The site on this phosphatase from Roseibacillus persicicus posed a mixed chemical problem. Small nonpolar side chains and exposed backbone lay among aspartates, glutamates and lysines, so a binder had to cover a modest hydrophobic surface without leaving buried polar groups unpaired. The binder was a nanobody, numbered here sequentially along its chain rather than by an antibody scheme. All structures and changes in binding were computed, and none was measured.

Target sequence: MKAPITNCYIVEPGKLIAGEYPRDLEEESSQKKIDSLLAAGVSLFLDLTEEGEGRNPLLPYTHLIREATHQRLPIPDVSTPRNQAEAARILDVIDGAIAKDETVYVHCWGGIGRTGTIVGCWLARHHGGGSAGYTRLQQIWKTCPKSATRDSPETAAQRQFVKDWPAGQ

Starting nanobody: QVQLQESGGGLVQAGGSLRLSCAASGTTSGVLVDGWYRQAPGKQREWVAGILSSGKAYYADFVKGRFTISRDNAKNTVFLQMNSLKPEDTAVYYCNRKIRTGGGVYSPWGKGTQVTVSS

In silico complex, binder last:
Amino acid sequence: MKAPITNCYIVEPGKLIAGEYPRDLEEESSQKKIDSLLAAGVSLFLDLTEEGEGRNPLLPYTHLIREATHQRLPIPDVSTPRNQAEAARILDVIDGAIAKDETVYVHCWGGIGRTGTIVGCWLARHHGGGSAGYTRLQQIWKTCPKSATRDSPETAAQRQFVKDWPAGQ
Amino acid sequence: QVQLQESGGGLVQAGGSLRLSCAASGTTSGVLVDGWYRQAPGKQREWVAGILSSGKAYYADFVKGRFTISRDNAKNTVFLQMNSLKPEDTAVYYCNRKIRTGGGVYSPWGKGTQVTVSS
């Protein structure tokens, strides 16, 4: 199934989409990207970036999401969540939203490291633990154009964090 | 409450056209998006097209200009014009409306309408 914008991927149809920061530098093209996600049913933007992240703060997009909602649950760049409990809290927010019929777009800056970590753990929770979740993530990741040149999650620590995830957690 | 009812499905030869309709009842307040989805036997439901409250429409890549979603606000009806149909378009087609509520989203589905494209 093809994603609604470039550099995102469908994790679970109608429930969870993952990808990069959903805007670029220009307002009009950023509105088009956001509208494509909204048209595909996204109603919650789950933002893994830190406020003020990077040398130049990321341009905000919350004024573009119309009646959808934004929730920030930050993970420091190039890092894992602090521990499994912090990651589980993020997974609980995703699952709680899905239970309320939200379609969630989870993202970081690049859609690779932090996003891949959370998506991998989510798949591990729902699909028999870290080994199975990691394998499913690799299959899904191939549908994202960035997979031609990048692995997800980005770092060995992030990949091991996913592989260590206990089933149902 | 919002209820959705699809119609317009049927059997058509490859290369043919069908127009699907989704009649909605109930409020139009808080509508985020109307969408068409499809599900073939043994496959997951997949997004086909969506139309925002602004009237802007978006499509899955496999559509490639063959389908057009539209809405008639006066009739509270959403359409999917399907042209140049292929056997791989065979599926049950569902419409879906997402409505923002205070605590989340209300997202009813229609019952579906079968589209069958013969070679």

In the starting model, nanobody V33, W47, L52 and Y58 gathered around A39 on a target helix, while CDR3 ran along the target loop bearing D101 and E102. Each mutant was built on the current lead, initially this design, and compared with it.

## Mutant 1: T101R

Nanobody T101, in CDR3, had no stable contact with the target. With arginine there, predicted affinity was essentially unchanged, and the mutation was not kept. The arginine found no steady partner either, although framework Q44 picked up target M1. This position probably faced mostly solvent.

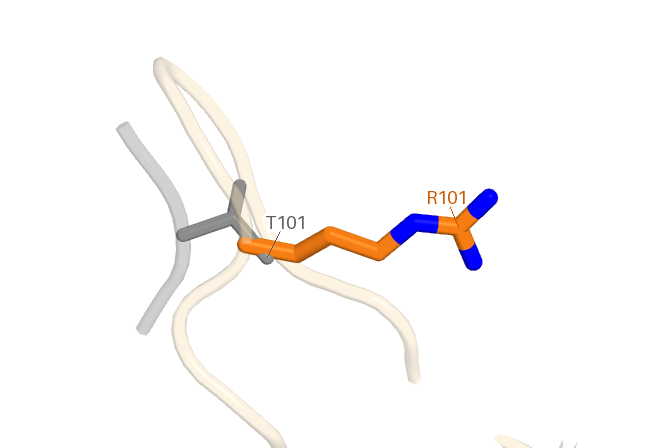
T101R, with the old side chain gray and the new one orange; target residues, blue in these close-ups, are too distant to be drawn here. The close-ups each come from a single predicted structure, whose polar contacts are dashed; the text follows the consensus of the predictions, so the two can differ.

## Mutant 2: K98N/G103Q/V105H

All three mutations lay in CDR3. K98 had packed on target G41 and hydrogen-bonded to target T103 and the D101 backbone; G103 had grazed target K100, and V105 had rested on target E102. Predicted affinity was much lower, and no reliable complex emerged. Asparagine lacks the reach and charge of lysine, a plausible cause, but the three effects could not be separated.

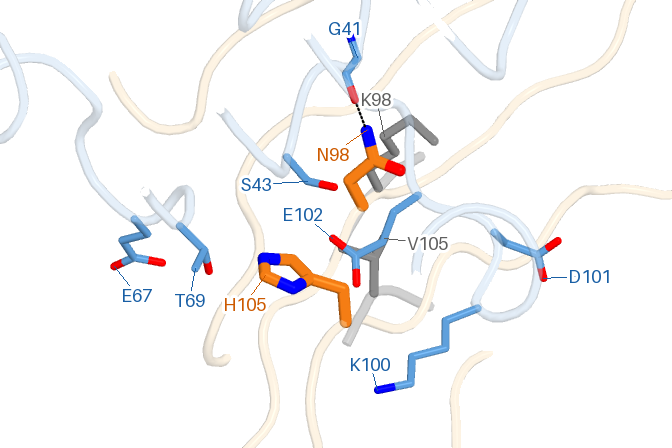
V105H and K98N, with target residues including G41, K100, D101 and E102.

## Mutant 3: S54R/T101R

Neither S54 in CDR2 nor T101 in CDR3 had touched the target consistently. The pair was predicted to improve binding and became the current lead. R54 now packed against target R66, while R101 remained free. Since T101R alone had been neutral, S54R probably supplied the gain. Arginines can stack through their flat guanidinium groups, which may have offset the repulsion between like charges.

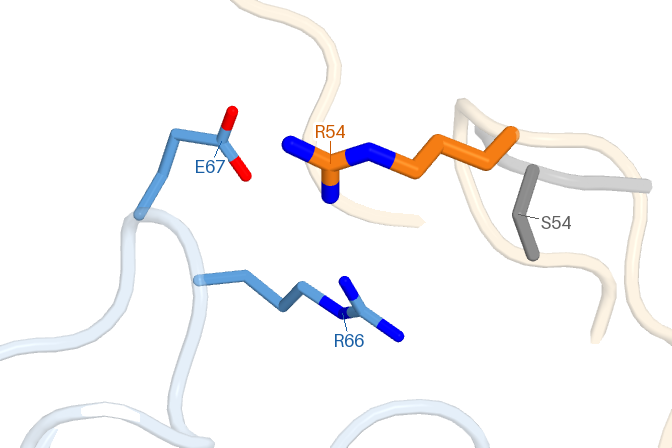
S54R beside target R66 and E67.

## Mutant 4: S107H

S107, late in CDR3, had only brushed target D101. Histidine there was predicted to impair binding severely, leaving the nanobody without a well-defined position. So light a contact hardly explained the loss, but an imidazole ring may have been too large where the loop approached the aspartate.

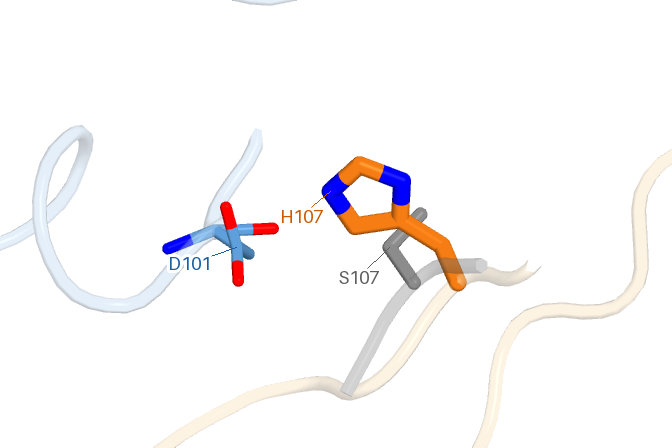
S107H next to target D101.

## Mutant 5: V33A

V33 in CDR1 had packed on target A39. Trimming it to alanine gave a much lower predicted affinity and no convincing bound arrangement. With the rest of this lead unchanged, the valine's extra methyl groups may have been needed to seat the nanobody on the helix.

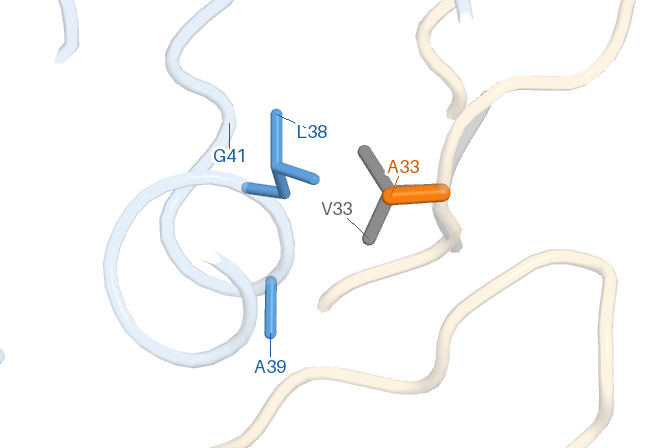
V33A with target L38, A39 and G41.

## Mutant 6: V33A/V105A/Y106A

Here the valine on target A39 was shortened together with two CDR3 residues. V105 had packed on target D101 and E102 and shared a backbone hydrogen bond with target K100; Y106 had grazed D101. Predicted affinity was higher, and this mutant became the current lead.

The nanobody shifted. A33 still packed on target A39, A106 settled on target D101, and A105 kept only light contacts. Nanobody L32 moved from target E67 to S43, R45 replaced Q44 against target P13, and K98 gained a hydrogen bond to the target G14 backbone, while W47 lost its bond to the A39 backbone. A slimmer CDR3 apparently allowed a seating in which alanine sufficed at position 33, so the same mutation fared very differently in different company.

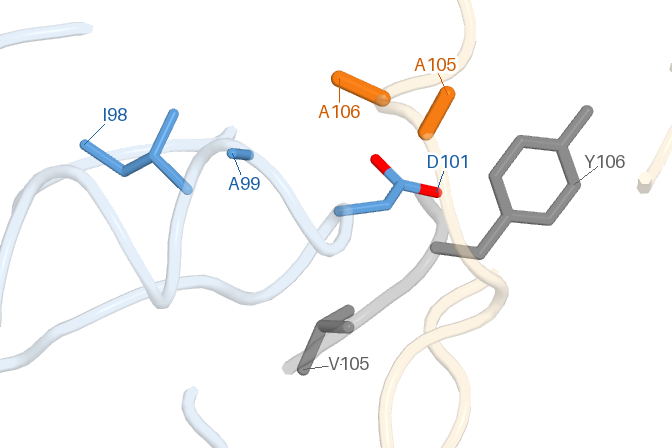
V105A and Y106A near target I98, A99 and D101, with the old binder laid onto the new pose.

## Mutant 7: K98R

Nanobody K98 now packed on target G41, formed a salt bridge with target D101, and hydrogen-bonded to T103 and the backbones of G14 and D101. Although arginine preserved the charge, predicted affinity fell sharply and no dependable complex was found. The compact ammonium group of lysine probably fitted a cluster of acceptors that the broad guanidinium could not.

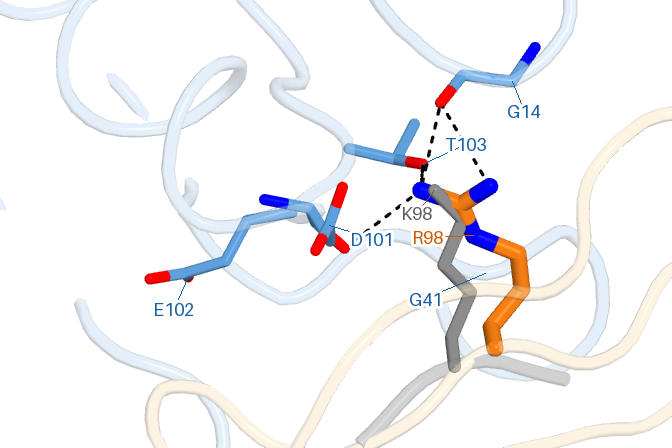
K98R among target G14, G41, D101, E102 and T103.

## Mutant 8: A33L/D34Y/K98Q

In CDR1, A33 had packed on target A39 and D34 had grazed it, while K98 in CDR3 had held its polar network around target D101. The combination was predicted to impair binding greatly, and the docking became uncertain. Glutamine could not form the salt bridge, and two larger residues may have crowded the helix; either could have been enough.

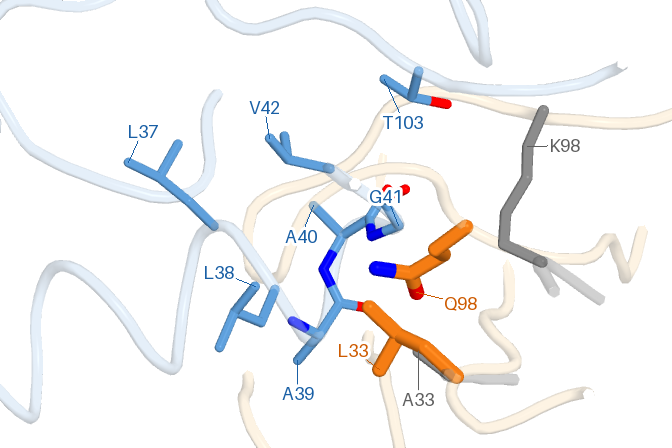
K98Q and A33L near target A39, G41 and T103, with the variant laid onto the earlier design's pose.

## Mutant 9: R54S/R101T/A105G

In the current lead, R54 of CDR2 had a salt bridge to target D35 as well as its contact with R66. In CDR3, R101 had grazed target E102, and A105 had brushed target A99 and D101. Predicted affinity was far lower. Neither S54 nor T101 held a contact, and G105 stayed marginal. Nanobody K98 and G103 lost their bonds to the target backbone, and A106 stopped packing on D101. Removing R54 probably mattered, in keeping with mutant 3, though the extra glycine may also have loosened CDR3.

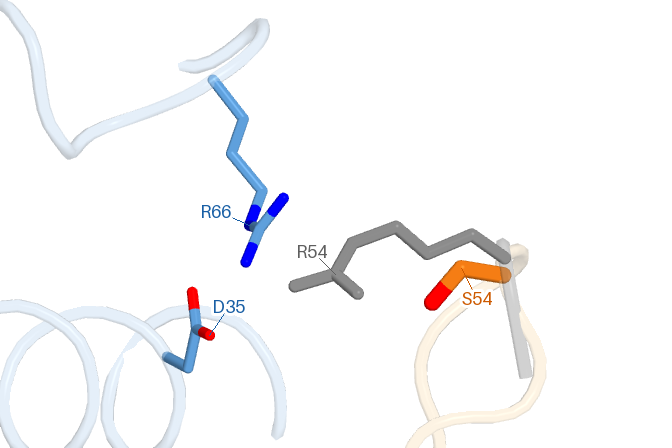
R54S with target D35 and R66.

## Mutant 10: G103Y

G103 in CDR3 had made a backbone-to-backbone hydrogen bond with target K100. Tyrosine lowered the predicted affinity. The ring found no steady partner, and the nanobody shifted, regaining some starting contacts but losing A33 on target A39, the K98 bond to target G14, and a salt bridge from R100 to target E67. Glycine may have allowed a backbone conformation that residues with side chains adopt less easily.

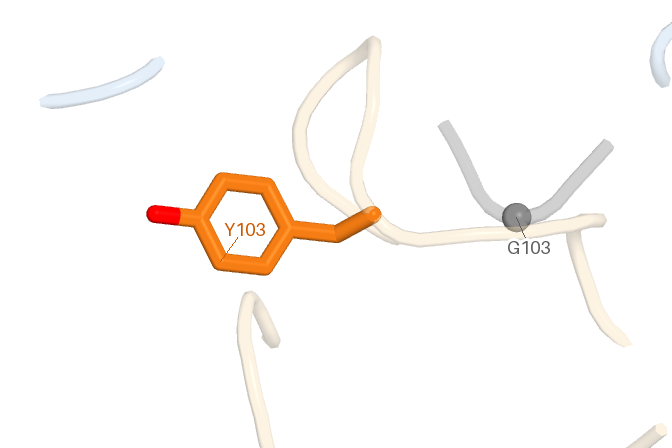
G103Y, with the old binder laid onto the new pose and no target residue near enough to draw.

## Mutant 11: D34K/R101S/G102R

Each of these nanobody residues had touched the target only lightly: D34 at A39, R101 at E102, and G102 at K100 and E102. Predicted affinity was much lower, with no credible bound model. The lost contacts explained little. Reversing a charge near nanobody K98, or replacing a loop glycine, may have disturbed the binder's own shape.

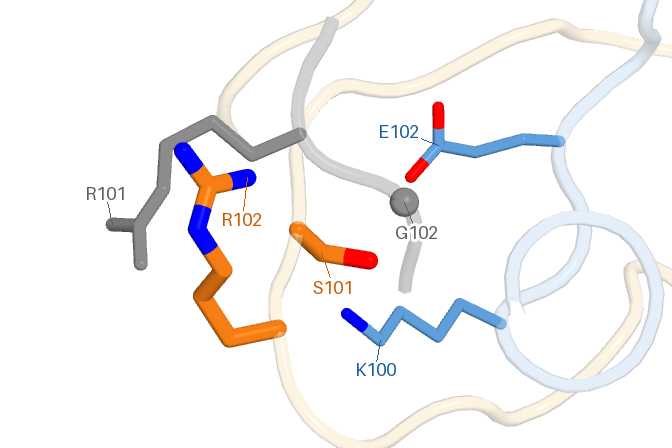
G102R and R101S near target K100 and E102, with the variant laid onto the earlier design's pose.

## Mutant 12: A33P/I51F/G102L

One residue changed in each CDR. A33 had packed on target A39, I51 had brushed it, and G102 had skimmed target K100 and E102. Together the mutations were predicted to impair binding badly, and the complex was no longer well defined. Proline restricts the backbone and the other two add bulk, so distorted loops were plausible, though no single culprit could be named.

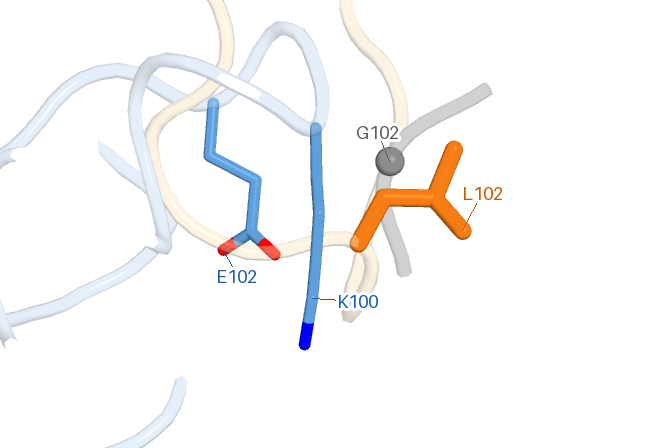
G102L near target K100 and E102, with the variant laid onto the earlier design's pose.

## Mutant 13: I99L

I99 in CDR3 had lain in slight contact with target S43. Its isomer leucine gave a higher predicted affinity, and the mutant became the current lead. L99 touched S43 just as lightly; meanwhile nanobody L32 regained target E67 and A106 lost its packing on target D101. The contacts offered no clear explanation, though moving the side chain's branch away from the backbone may have eased the loop's fit.

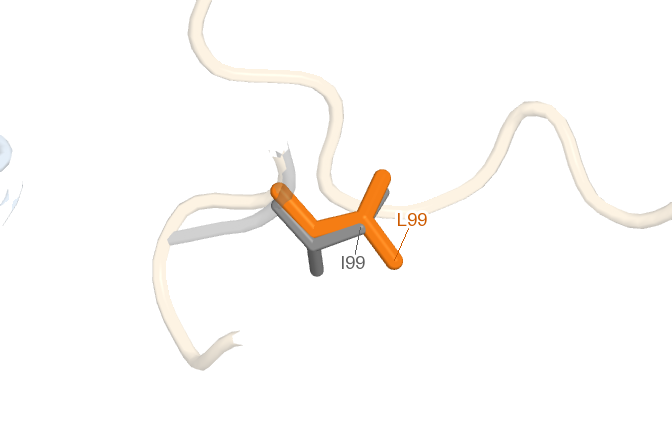
I99L, with no target residue close enough to be drawn.

## Mutant 14: Y58F

Y58 in CDR2 had packed on target D35, S36 and A39 and hydrogen-bonded to D35. Removing its hydroxyl left predicted affinity about the same, and the current lead stood. Phenylalanine kept the packing, and nanobody K56 formed a salt bridge with D35. Either the hydrogen bond was worth little or the lysine compensated for it.

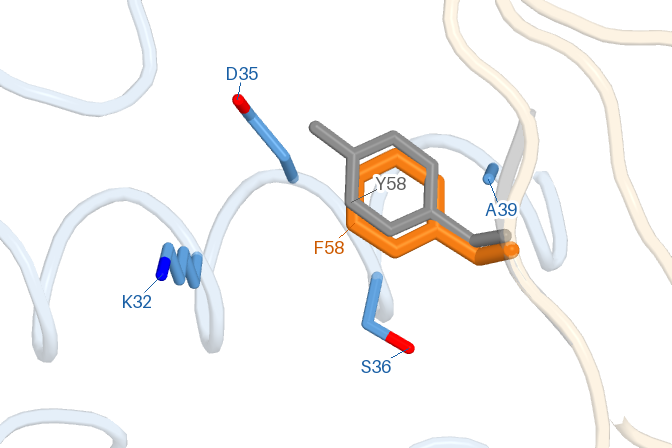
Y58F against target K32, D35, S36 and A39.

## Mutant 15: S53G/Y58E/R101H

Besides Y58 on the target helix, this mutant altered S53 in CDR2, which had grazed target E67, and R101 in CDR3, which had grazed target E102. Predicted affinity dropped steeply, and the nanobody could not be placed reliably. Y58E was the likeliest cause, since it would exchange a packing ring for a negative charge beside target D35, but it was not tested alone.

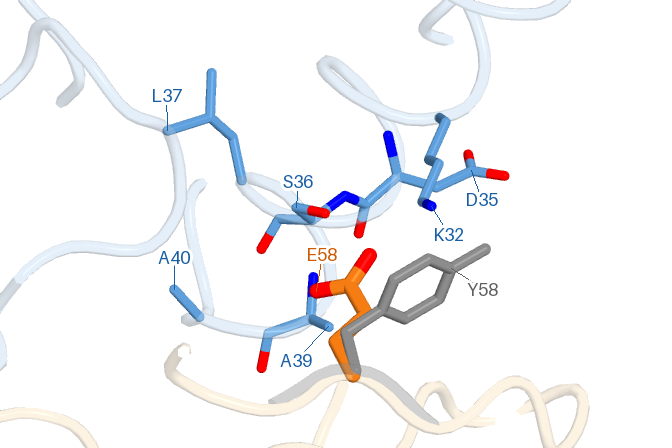
Y58E near target K32, D35, S36 and A39, with the variant laid onto the earlier design's pose.

## Mutant 16: D34E/Y58L/L99R

Nanobody D34 and L99 had lightly touched target A39 and S43, respectively, and Y58 had lain along the helix at D35, S36 and A39. This set was predicted to impair binding. E34 and R99 kept the light contacts, L58 packed on the same residues without the hydrogen bond, and K56 again paired with target D35. However, framework Y37 left target P13, and A106 lost a backbone hydrogen bond to target A99. Leucine may have covered the helix less well than a ring, or the other mutations may have unsettled CDR3.

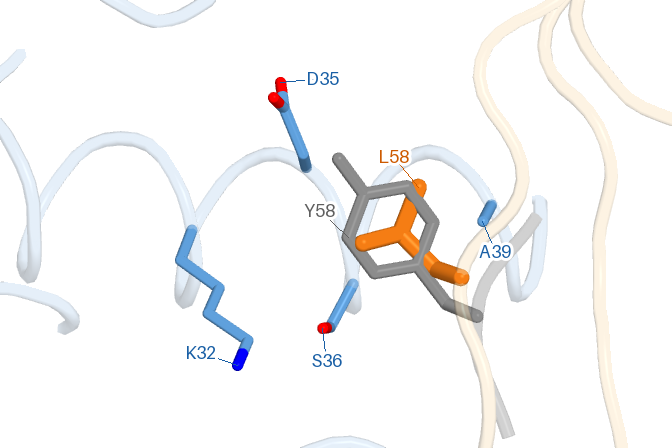
Y58L against target K32, D35, S36 and A39.

## Mutant 17: L32T/L52E/G103S

L32 in CDR1 had packed on target G41, S43 and E67, and L52 in CDR2 on target D35, L38 and A39. G103 in CDR3 had bonded to the target K100 backbone. Predicted affinity was far lower, and no trustworthy complex remained. A glutamate on a largely nonpolar patch beside D35 was probably costly, although shortening L32 and replacing the glycine could also have contributed.

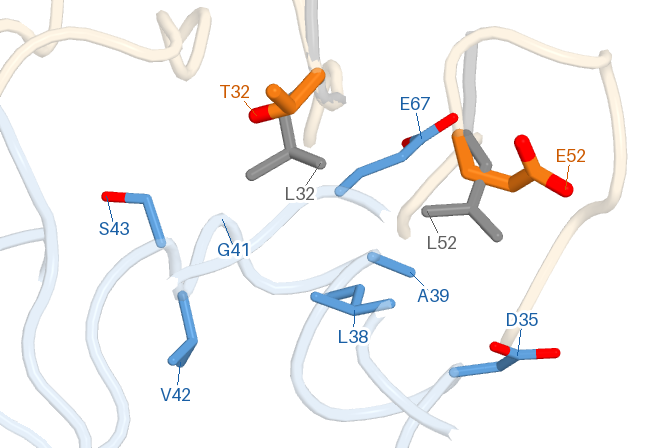
L32T and L52E near target D35, L38, A39, G41, S43 and E67, with the variant laid onto the earlier design's pose.

## What the target wants from a binder

The best design was mutant 13, carrying V33A/S54R/I99L/T101R/V105A/Y106A. Its predicted affinity was much higher than that of the start, and its interface was modelled with confidence.

Final nanobody: QVQLQESGGGLVQAGGSLRLSCAASGTTSGVLADGWYRQAPGKQREWVAGILSRGKAYYADFVKGRFTISRDNAKNTVFLQMNSLKPEDTAVYYCNRKLRRGGGAASPWGKGTQVTVSS

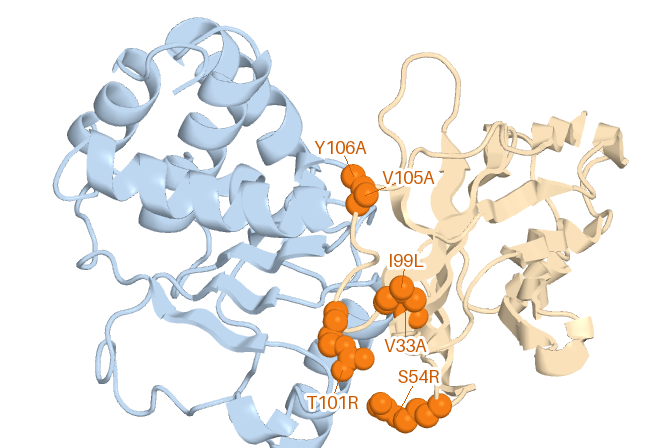
The final complex, with the target pale blue, the binder pale orange and the side chains that differ from the start as orange spheres.

On the target helix, the predictions favored nonpolar cover around A39 and A40, supplied by nanobody A33, W47, L52 and an aromatic ring at 58, whose hydroxyl was dispensable. Arginine at 54 suited the edge, pairing with target D35. Nanobody L32 and R100 lay against target E67, and framework Y37, R45 and W109 surrounded target P13, although several of these contacts were never probed by mutation.

In CDR3, they favored lysine at 98, reaching target G14, D101 and T103, and leucine at 99. Small residues suited the stretch beyond: nanobody G103 and A106 bonded to the target backbone at K100 and A99, and S107 bonded to target D101. Alanine at 33 was favored only together with the alanines at 105 and 106.

The predictions argued against even a conservative replacement of nanobody K98, and against bulk at 103 or 107. Less certainly, because these came only in combinations, they disfavored acids at 52 or 58 and replacements of D34 or G102.